# Side chains at the interface of a minibinder and a DUF2513 protein

The target is a DUF2513 domain-containing protein from Pseudomonadaceae.

Target sequence: MDLQIDDFYKDAAGGLLMLYQAFPRKVSLYVEDLIGREEPDEFGLPSKRHQGCLGALLWLAEEGYLRYESTIHFQALDQAVLTEKGFVRLSRAVPGQIADDLSLPPSVLRIQASLAHQLREALKRANSERIAQLARLMFESQSGAPQHPSLHGQAT

Starting binder sequence: SDNEIEARYAEKVKALLRSKGVPVEGVTTEMEAMIVAKEAAKNDPEIQKRLIQLYKEWMEATQ

In silico complex, binder last:
């Protein structure tokens, strides 16, 4: 397994959560806000860590979790926002999650069970294994459950 | 705009690579062009000097 995979999950989760917090407002999603400030090299090329993080954010866009209008050089995705796919998946309850305090109001229990909440807690703890586990749940395909209602003669 | 200036920088980097016989087929992004150019610069001091010059010009253009 490539050690860069842990960084990929962390960077993807961090980017998704920044957009979740702002949803549905479009924001500039800066790489430095996820991995910290770095100096580029003498050619202006950012570090491999920075390249990896930007690559993760661009991959999220290609896979339909977020959209953006343009890049700000290598620093950011400008006017970035979660798609419906990204928002809905982050809002889902994590299967098998058991609340620590069942006396809490139902609305609080739903928030605590959400993938977004669980990812945020895993990132705070720097729990790389948990981050990867939750990210894989996020990216898992929903086989047999199309986004559009199926009707005879439906549009493509 | 900054996106137009970035596109021109990427095209200048690709032109430099072509002039030195470095393949640029399949290079679709500015970052990819800079990565290829950096690898080429390891073995060609003229590429290295020219890339530094292009970067300075780009920074002056974008502020």
């Amino acid at each position: 397994m490539d050690l860069q995979i842990d960084d990929f999950y962390k960077d993807a989760a961090g980017g998704l959560l920044m957009l979740y917090q702002a949803f549905p407002r479009k924001v500039s999603l800066y790489v430095e806000d996820l991995i910290g400030r770095e100096e580029p090299d003498e050619f202006g090329l950012p570090s491999k860590r920075h390249q990896g993080c930007l690559g993760a954010l661009l991959w999220l866009a290609e896979e339909g979790y977020l959209r953006y209008e343009s890049t700000i050089h290598f620093q950011a995705l400008d006017q970035a926002v979660l798609t419906e796919k990204g928002f809905v998946r982050l809002s889902r309850a994590v299967p098998g999650q058991i609340a620590d305090d069942l006396s809490l109001p139902p609305s609080v229990l739903r928030i605590q069970a959400s993938l977004a909440h669980q990812l945020r807690e895993a990132l705070k703890r720097a729990n790389s294994e948990r981050i990867a586990q939750l990210a894989r749940l996020m990216f898992e395909s929903q086989s047999g459950a199309p986004q559009h209602p199926s009707l005879h003669g439906q549009a493509t | 705009s900054d996106n137009e200036i970035e596109a021109r920088y990427a095209e200048k980097v690709k032109a430099l690579l072509r002039s030195k016989g470095v393949p640029v087929e399949g290079v679709t992004t500015e970052m990819e062009a800079m990565i290829v150019a950096k690898e080429a610069a390891k073995n060609d001091p003229e590429i290295q000097k020219r890339l530094i010059q292009l970067y300075k010009e780009w920074m002056e253009a974008t502020q």

Every structure and outcome here is a computed prediction, not an experimental measurement.

## The target's loops around His73 and Phe43

The binder's Glu6 hydrogen-bonds to the target's His73, and its Glu30 rests against the target's Phe74. Are Glu6Arg and Glu30Leu together predicted to impair binding?

No, predicted binding improves greatly, and this variant becomes the running best. Arg6 hydrogen-bonds to the target's Thr71, Leu30 stays against Phe74, and the binder's Met59 and Thr62 now reach His73. Leucine probably suits an aromatic ring better than a carboxylate does, although neither mutation can be credited alone.

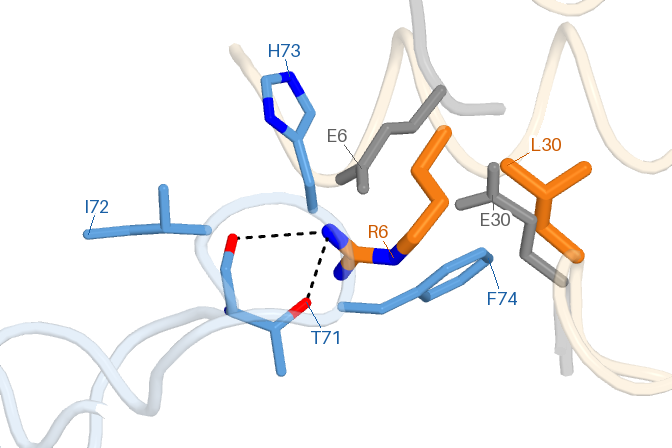
Glu6Arg and Glu30Leu beside the target's Thr71, His73 and Phe74, with old side chains gray, new ones orange and target residues blue. Here and below, any dashes link polar atoms that lie close in one sampled model; the text goes by what most predictions agree on, which may be fewer bonds.

Arg6Val replaces the binder's hydrogen-bond donor to the target's Thr71, while Lys38Met replaces a lysine that forms a salt bridge with the target's Asp41 and lies along Phe43 and Leu45. Is this variant expected to bind more or less avidly?

Far less avidly, it seems. It cannot be placed reliably on the target, so its contacts are unknown. Neither new side chain can form the old polar interaction, which may explain the drop.

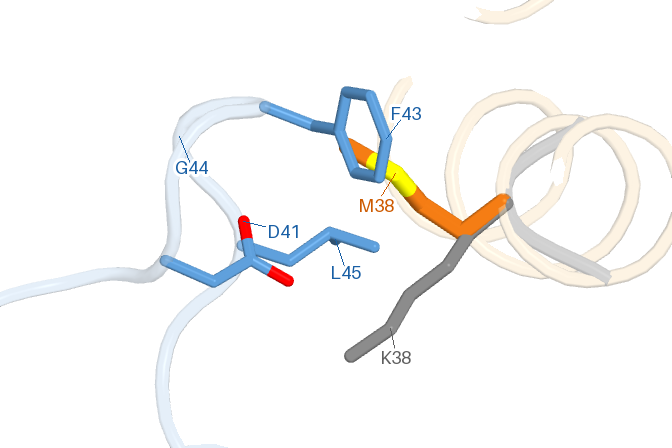
Lys38Met, overlaid on the earlier pose, near the target's Asp41, Phe43 and Leu45.

The binder's Tyr55 lies against the target's Phe43 and Gly44. Does Tyr55Leu bring stronger predicted binding than that of the running best?

No, predicted binding weakens sharply. Leu55 keeps only Phe43, and the binder's Met34 also loses Gly44. A broad ring probably covers the backbone around this glycine better than leucine can.

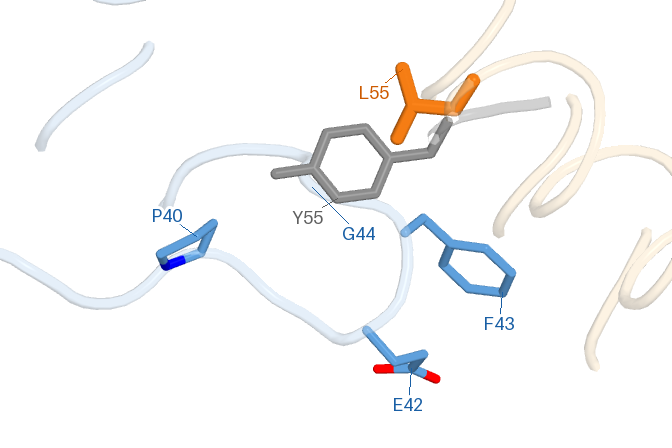
Tyr55Leu beside the target's Glu42, Phe43 and Gly44.

## The binder's middle helix and its flanks

The binder's Asn3 only grazes the target's strand from Glu69 to Thr71, whereas its Met31 nestles against the target's Pro46, Gln51 and Phe74. Would Asn3Met with Met31Glu be a gain or a loss for predicted binding?

A large loss, with no dependable model of the complex. Putting a charge in the largely nonpolar surroundings of Met31 is a plausible cause, though Asn3Met may contribute.

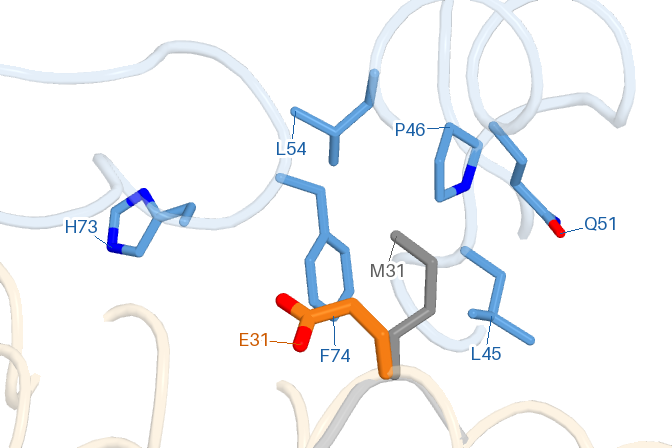
Met31Glu, overlaid on the earlier pose, among the target's Pro46, Gln51, Leu54 and Phe74.

The binder's Met34 touches the target's Gly44, Leu45 and Phe74, and its Trp58 meets the target's His73 and Phe74. What is the predicted consequence of Met34Phe with Trp58Ser?

Greatly reduced binding is predicted, and the binder's placement becomes uncertain. Serine gives up a large aromatic surface, and rigid phenylalanine may fit poorly where methionine can bend. Either could be responsible.

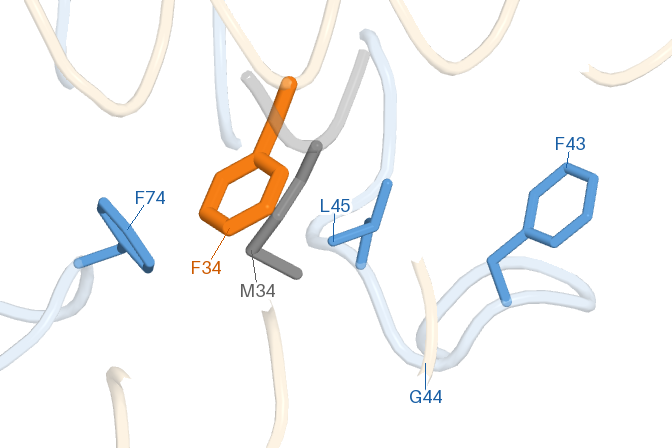
Met34Phe near the target's Gly44, Leu45 and Phe74.

Met34Leu changes the same binder contact with the target's Gly44, Leu45 and Phe74, and Ile52Leu changes a residue beside the target's Glu42 and Phe43. Is the pair favourable or unfavourable for computed binding?

Unfavourable. Leu52 keeps its neighbours, but Leu34 reaches only Phe74. This suggests that methionine's length helps it span the gap between the target's loops.

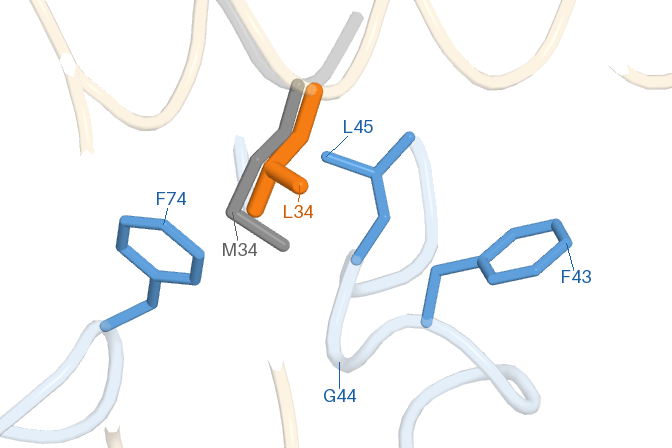
Met34Leu near the target's Gly44, Leu45 and Phe74.

## The target's aromatic side chains

The binder's Arg6 hydrogen-bonds to the target's Thr71, and its Trp58 leans on the target's His73 and Phe74. Do Arg6Tyr and Trp58Phe together impair modelled binding?

Yes, modelled binding is impaired. Tyr6 rests on His73 without the bond to Thr71, and Phe58 makes no lasting contact with the target. The lost hydrogen bond and the smaller ring at position 58 may both matter.

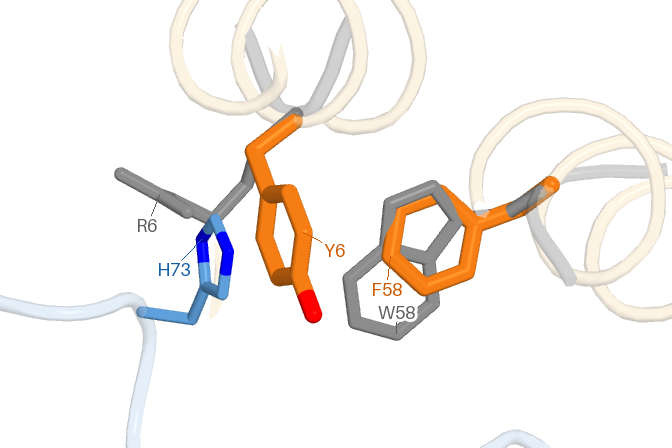
Arg6Tyr and Trp58Phe near the target's His73, with the old binder overlaid on the new pose.

The binder's Leu30 sits against the target's Phe74. After Leu30Arg, is the binder predicted to bind more or less avidly?

Much less avidly, it seems, and no trustworthy bound arrangement emerges. A long, charged side chain is probably a poor substitute for a compact hydrophobic one beside this ring.

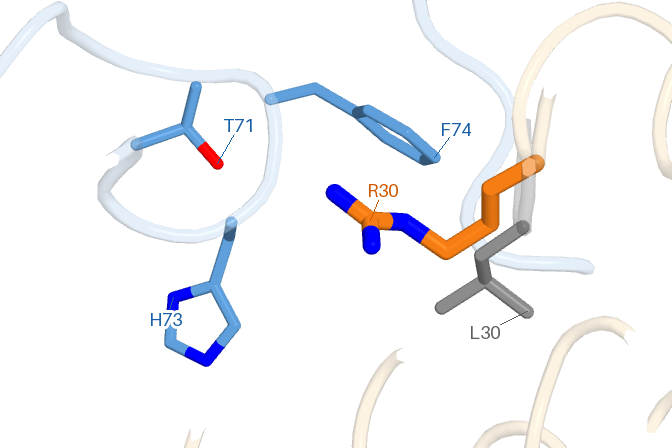
Leu30Arg near the target's Thr71, His73 and Phe74.

The binder's Ile52 contacts the target's Glu42 and Phe43. Does Ile52Leu alone give stronger computed binding than the running best?

No; computed binding roughly matches the running best, which keeps Ile52. Leucine touches the same residues, while the binder's Met34 shifts from the target's Gly44 to Phe43. This points to Met34Leu as the likely liability in the earlier pair.

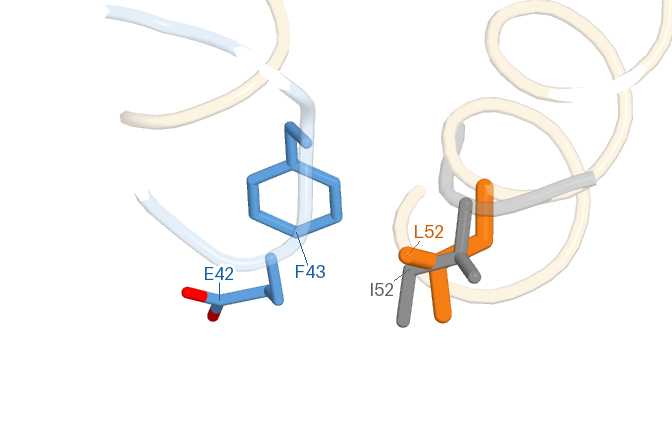
Ile52Leu beside the target's Glu42 and Phe43.

The binder's Thr62 touches and hydrogen-bonds to the target's His73. Would Thr62Leu be a predicted gain or loss for binding?

A loss. Leu62 still touches His73 but lacks a hydroxyl to bond with it, which is the likely cost. The binder's Met59 also leaves His73, and a new contact between its Tyr55 and the target's Glu42 does not appear to compensate.

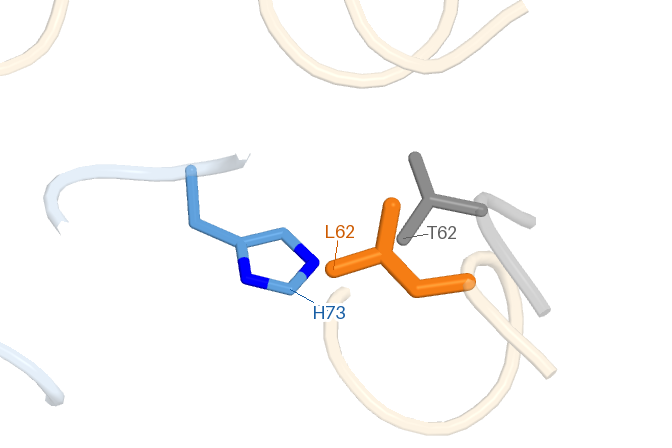
Thr62Leu beside the target's His73.

## The target's Thr71, Glu42 and Phe43

Arg6Glu restores the starting residue where the binder hydrogen-bonds to the target's Thr71, and Gln48Lys replaces a glutamine that hydrogen-bonds to the target's Glu42 and touches Phe43. Is this pair favourable or unfavourable for predicted binding?

Favourable, and both mutations enter the running best. Glu6 also bonds to Thr71, whose hydroxyl can donate or accept. Lys48 forms a salt bridge with Glu42 and stays on Phe43, while the binder's Met34 loses the target's Gly44. The new charge pair is a plausible source of the gain, but it is not tested separately.

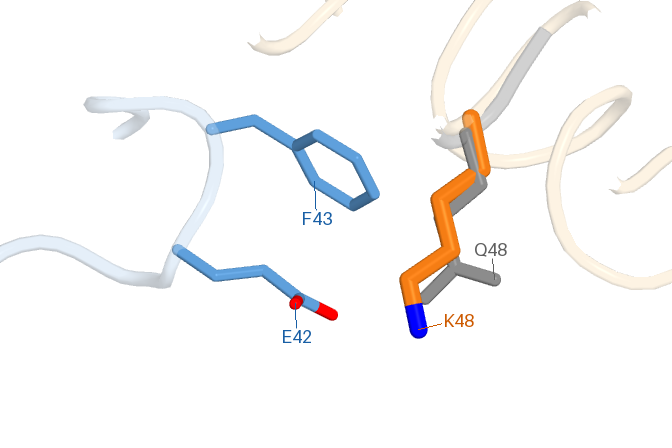
Gln48Lys beside the target's Glu42 and Phe43.

The binder's Glu6 now bonds to the target's Thr71, and its Ala41 merely brushes the target's Phe43. Is Glu6Asp with Ala41Lys expected to impair binding?

Yes, severely. The shorter Asp6 scarcely reaches Thr71. Lys41 settles on Phe43 while the binder's Lys38 loses it, and its Ile35 picks up the target's Gln51. The broken hydrogen bond, competition between the lysines, or both may be responsible.

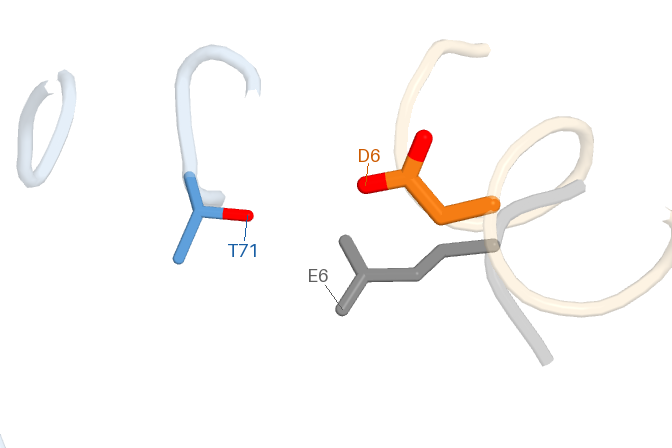
Glu6Asp near the target's Thr71.

## The face toward the target's Phe74 and Leu45

Leu30Trp enlarges a binder side chain that rests on the target's Phe74. Is the variant modelled to bind more or less avidly?

Far less avidly, it appears, with no convincing placement on the target. Tryptophan may be too bulky here, so being hydrophobic is apparently not enough.

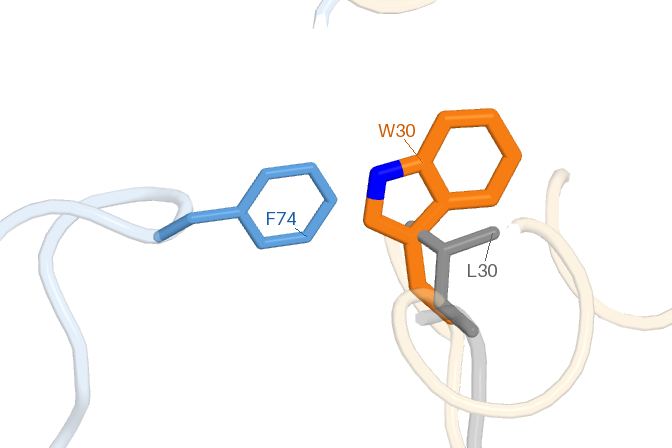
Leu30Trp near the target's Phe74.

The binder's Glu6 bonds to the target's Thr71, and its Met34 lies against the target's Leu45 and Phe74. Do Glu6Tyr and Met34Glu strengthen predicted binding beyond that of the running best?

No, predicted binding is far weaker, and the complex is too uncertain to assign contacts. A carboxylate between nonpolar side chains is probably costly, and tyrosine may again miss the bond to Thr71.

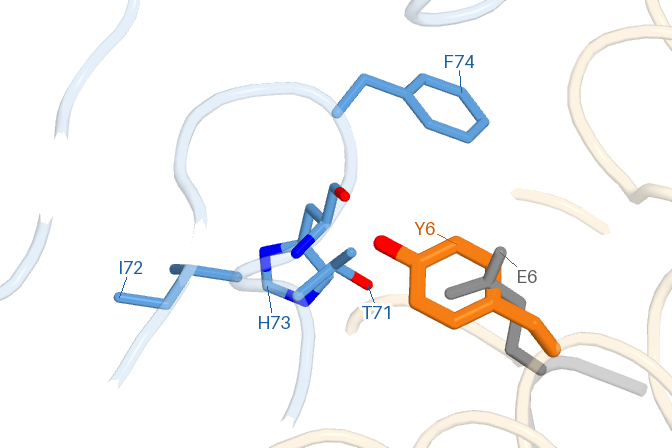
Glu6Tyr, overlaid on the earlier pose, near the target's Thr71, His73 and Phe74.

Leu30Ile moves the branch point of a binder side chain touching the target's Phe74. Would it be a gain or a loss for computed binding?

A loss. Ile30 still meets Phe74, but the binder's Asn3 loses a hydrogen bond that it makes in the running best to the backbone of the target's Glu69. Branching nearer the backbone may nudge the binder out of position.

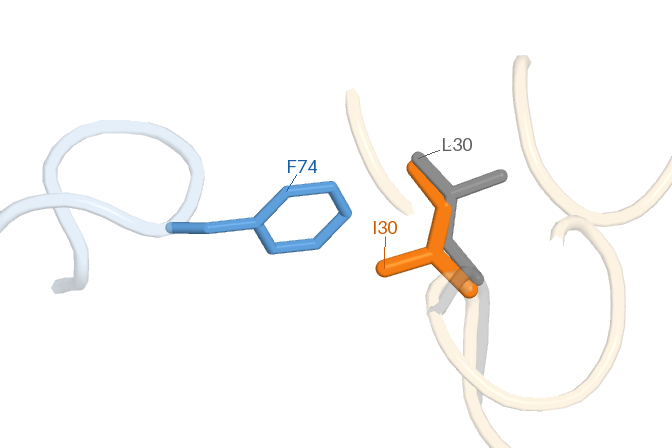
Leu30Ile beside the target's Phe74.

The binder's Ile35 lies against the target's Leu45. How does Ile35Met affect predicted binding?

It is essentially unaltered, and Ile35 stays. Met35 touches Leu45 too, suggesting that either hydrophobic shape will serve.

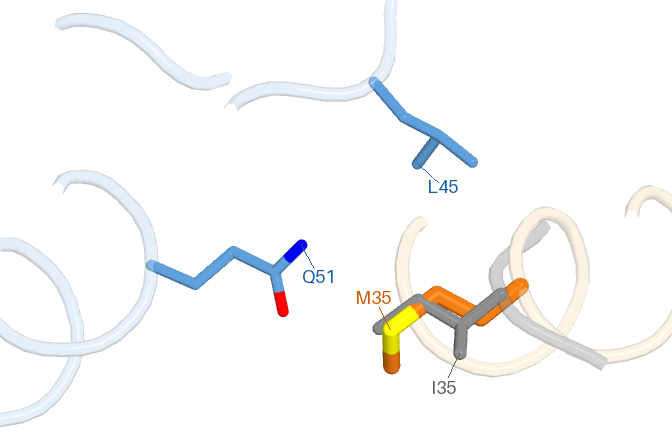
Ile35Met near the target's Leu45 and Gln51.

## The cradle around the target's Phe43

The binder's Leu51 touches the target's Phe43. Is Leu51Ala favourable or unfavourable for modelled binding?

Favourable, and the variant becomes the running best. Ala51 still touches Phe43, and the binder's Met34 and Ala41 now close against that ring, with Met34 giving up the target's Phe74. The binder's Ile52 also gains the target's Glu42. The smaller side chain may let Phe43 seat more snugly.

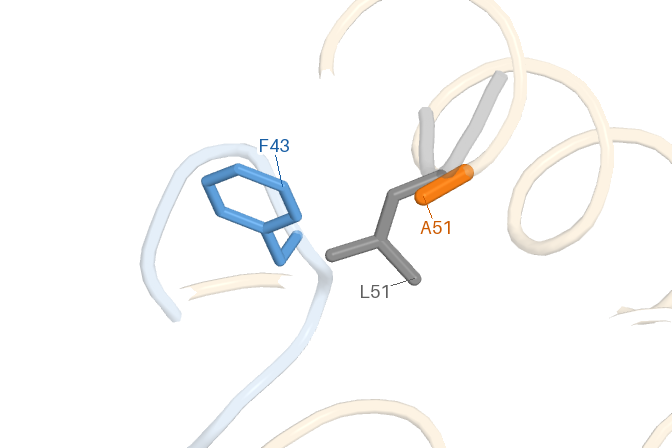
Leu51Ala beside the target's Phe43.

The binder's Leu30 meets the target's Phe74, and its Ile52 meets the target's Glu42 and Phe43. What consequence is predicted for Leu30Tyr with Ile52Ala?

Much reduced binding is predicted. Tyr30 stays on Phe74, but Ala52 hardly reaches its neighbours, and the binder's Met31 loses the target's Pro46. Extra bulk at position 30 and lost packing at position 52 could each contribute.

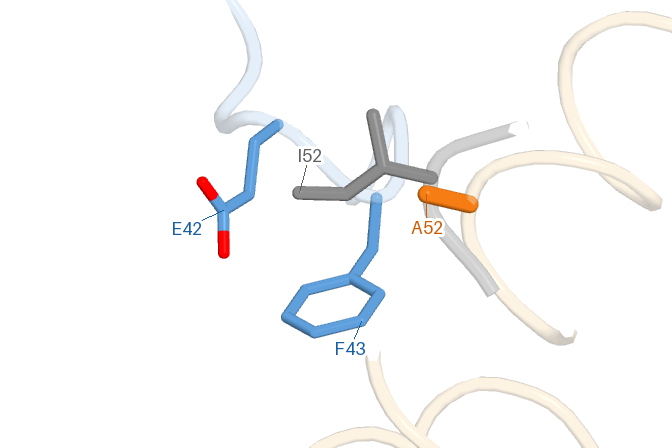
Ile52Ala near the target's Glu42 and Phe43.

## The whole interface

The best design overall carries Glu30Leu, Gln48Lys and Leu51Ala, with position 6 back at glutamate. It is predicted to bind far better than the starting binder, and its interface is modelled with confidence.

Final binder sequence: SDNEIEARYAEKVKALLRSKGVPVEGVTTLMEAMIVAKEAAKNDPEIKKRAIQLYKEWMEATQ

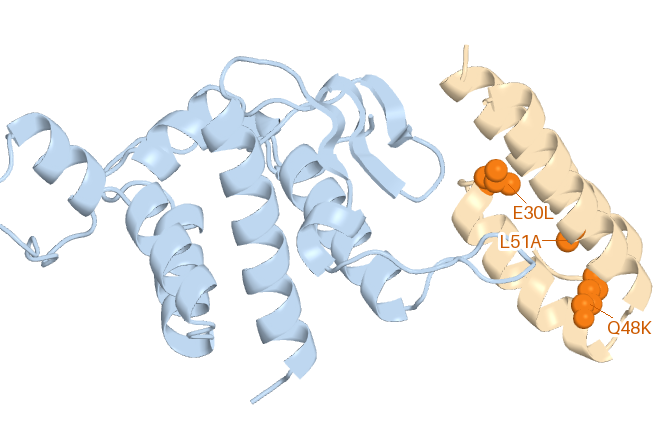
The final complex, with the target pale blue, the binder pale orange and the side chains that differ from the start as orange spheres.

Around the target's Phe43, the predictions favour a fitted cradle formed by the binder's Met34, Ala41, Ala51, Ile52 and Tyr55. Position 34 appears to want a flexible nonpolar chain, position 51 a small one and position 55 an aromatic ring, while position 52 accepts isoleucine or leucine. At the rim, the binder's Lys38 and Lys48 pair with the target's Asp41 and Glu42. Isoleucine or methionine at binder position 35 covers the target's Leu45.

Against the target's Phe74, the predictions favour the binder's Leu30, Met31 and Trp58, with leucine outperforming every alternative tried at position 30. They also favour hydrogen bonds from the binder's Asn3, Glu6 and Thr62 to the target's Glu69 backbone, Thr71 and His73, respectively. Arginine at position 6 reaches Thr71 as well.

Single mutations in the binder argue against arginine, tryptophan or isoleucine at position 30, and against leucine at 55 or 62. With less certainty, because the mutations come in pairs, the predictions also disfavour acids at 31 or 34, smaller side chains at 52 or 58, lysine at 41, and losing the polar contacts of positions 6 and 38.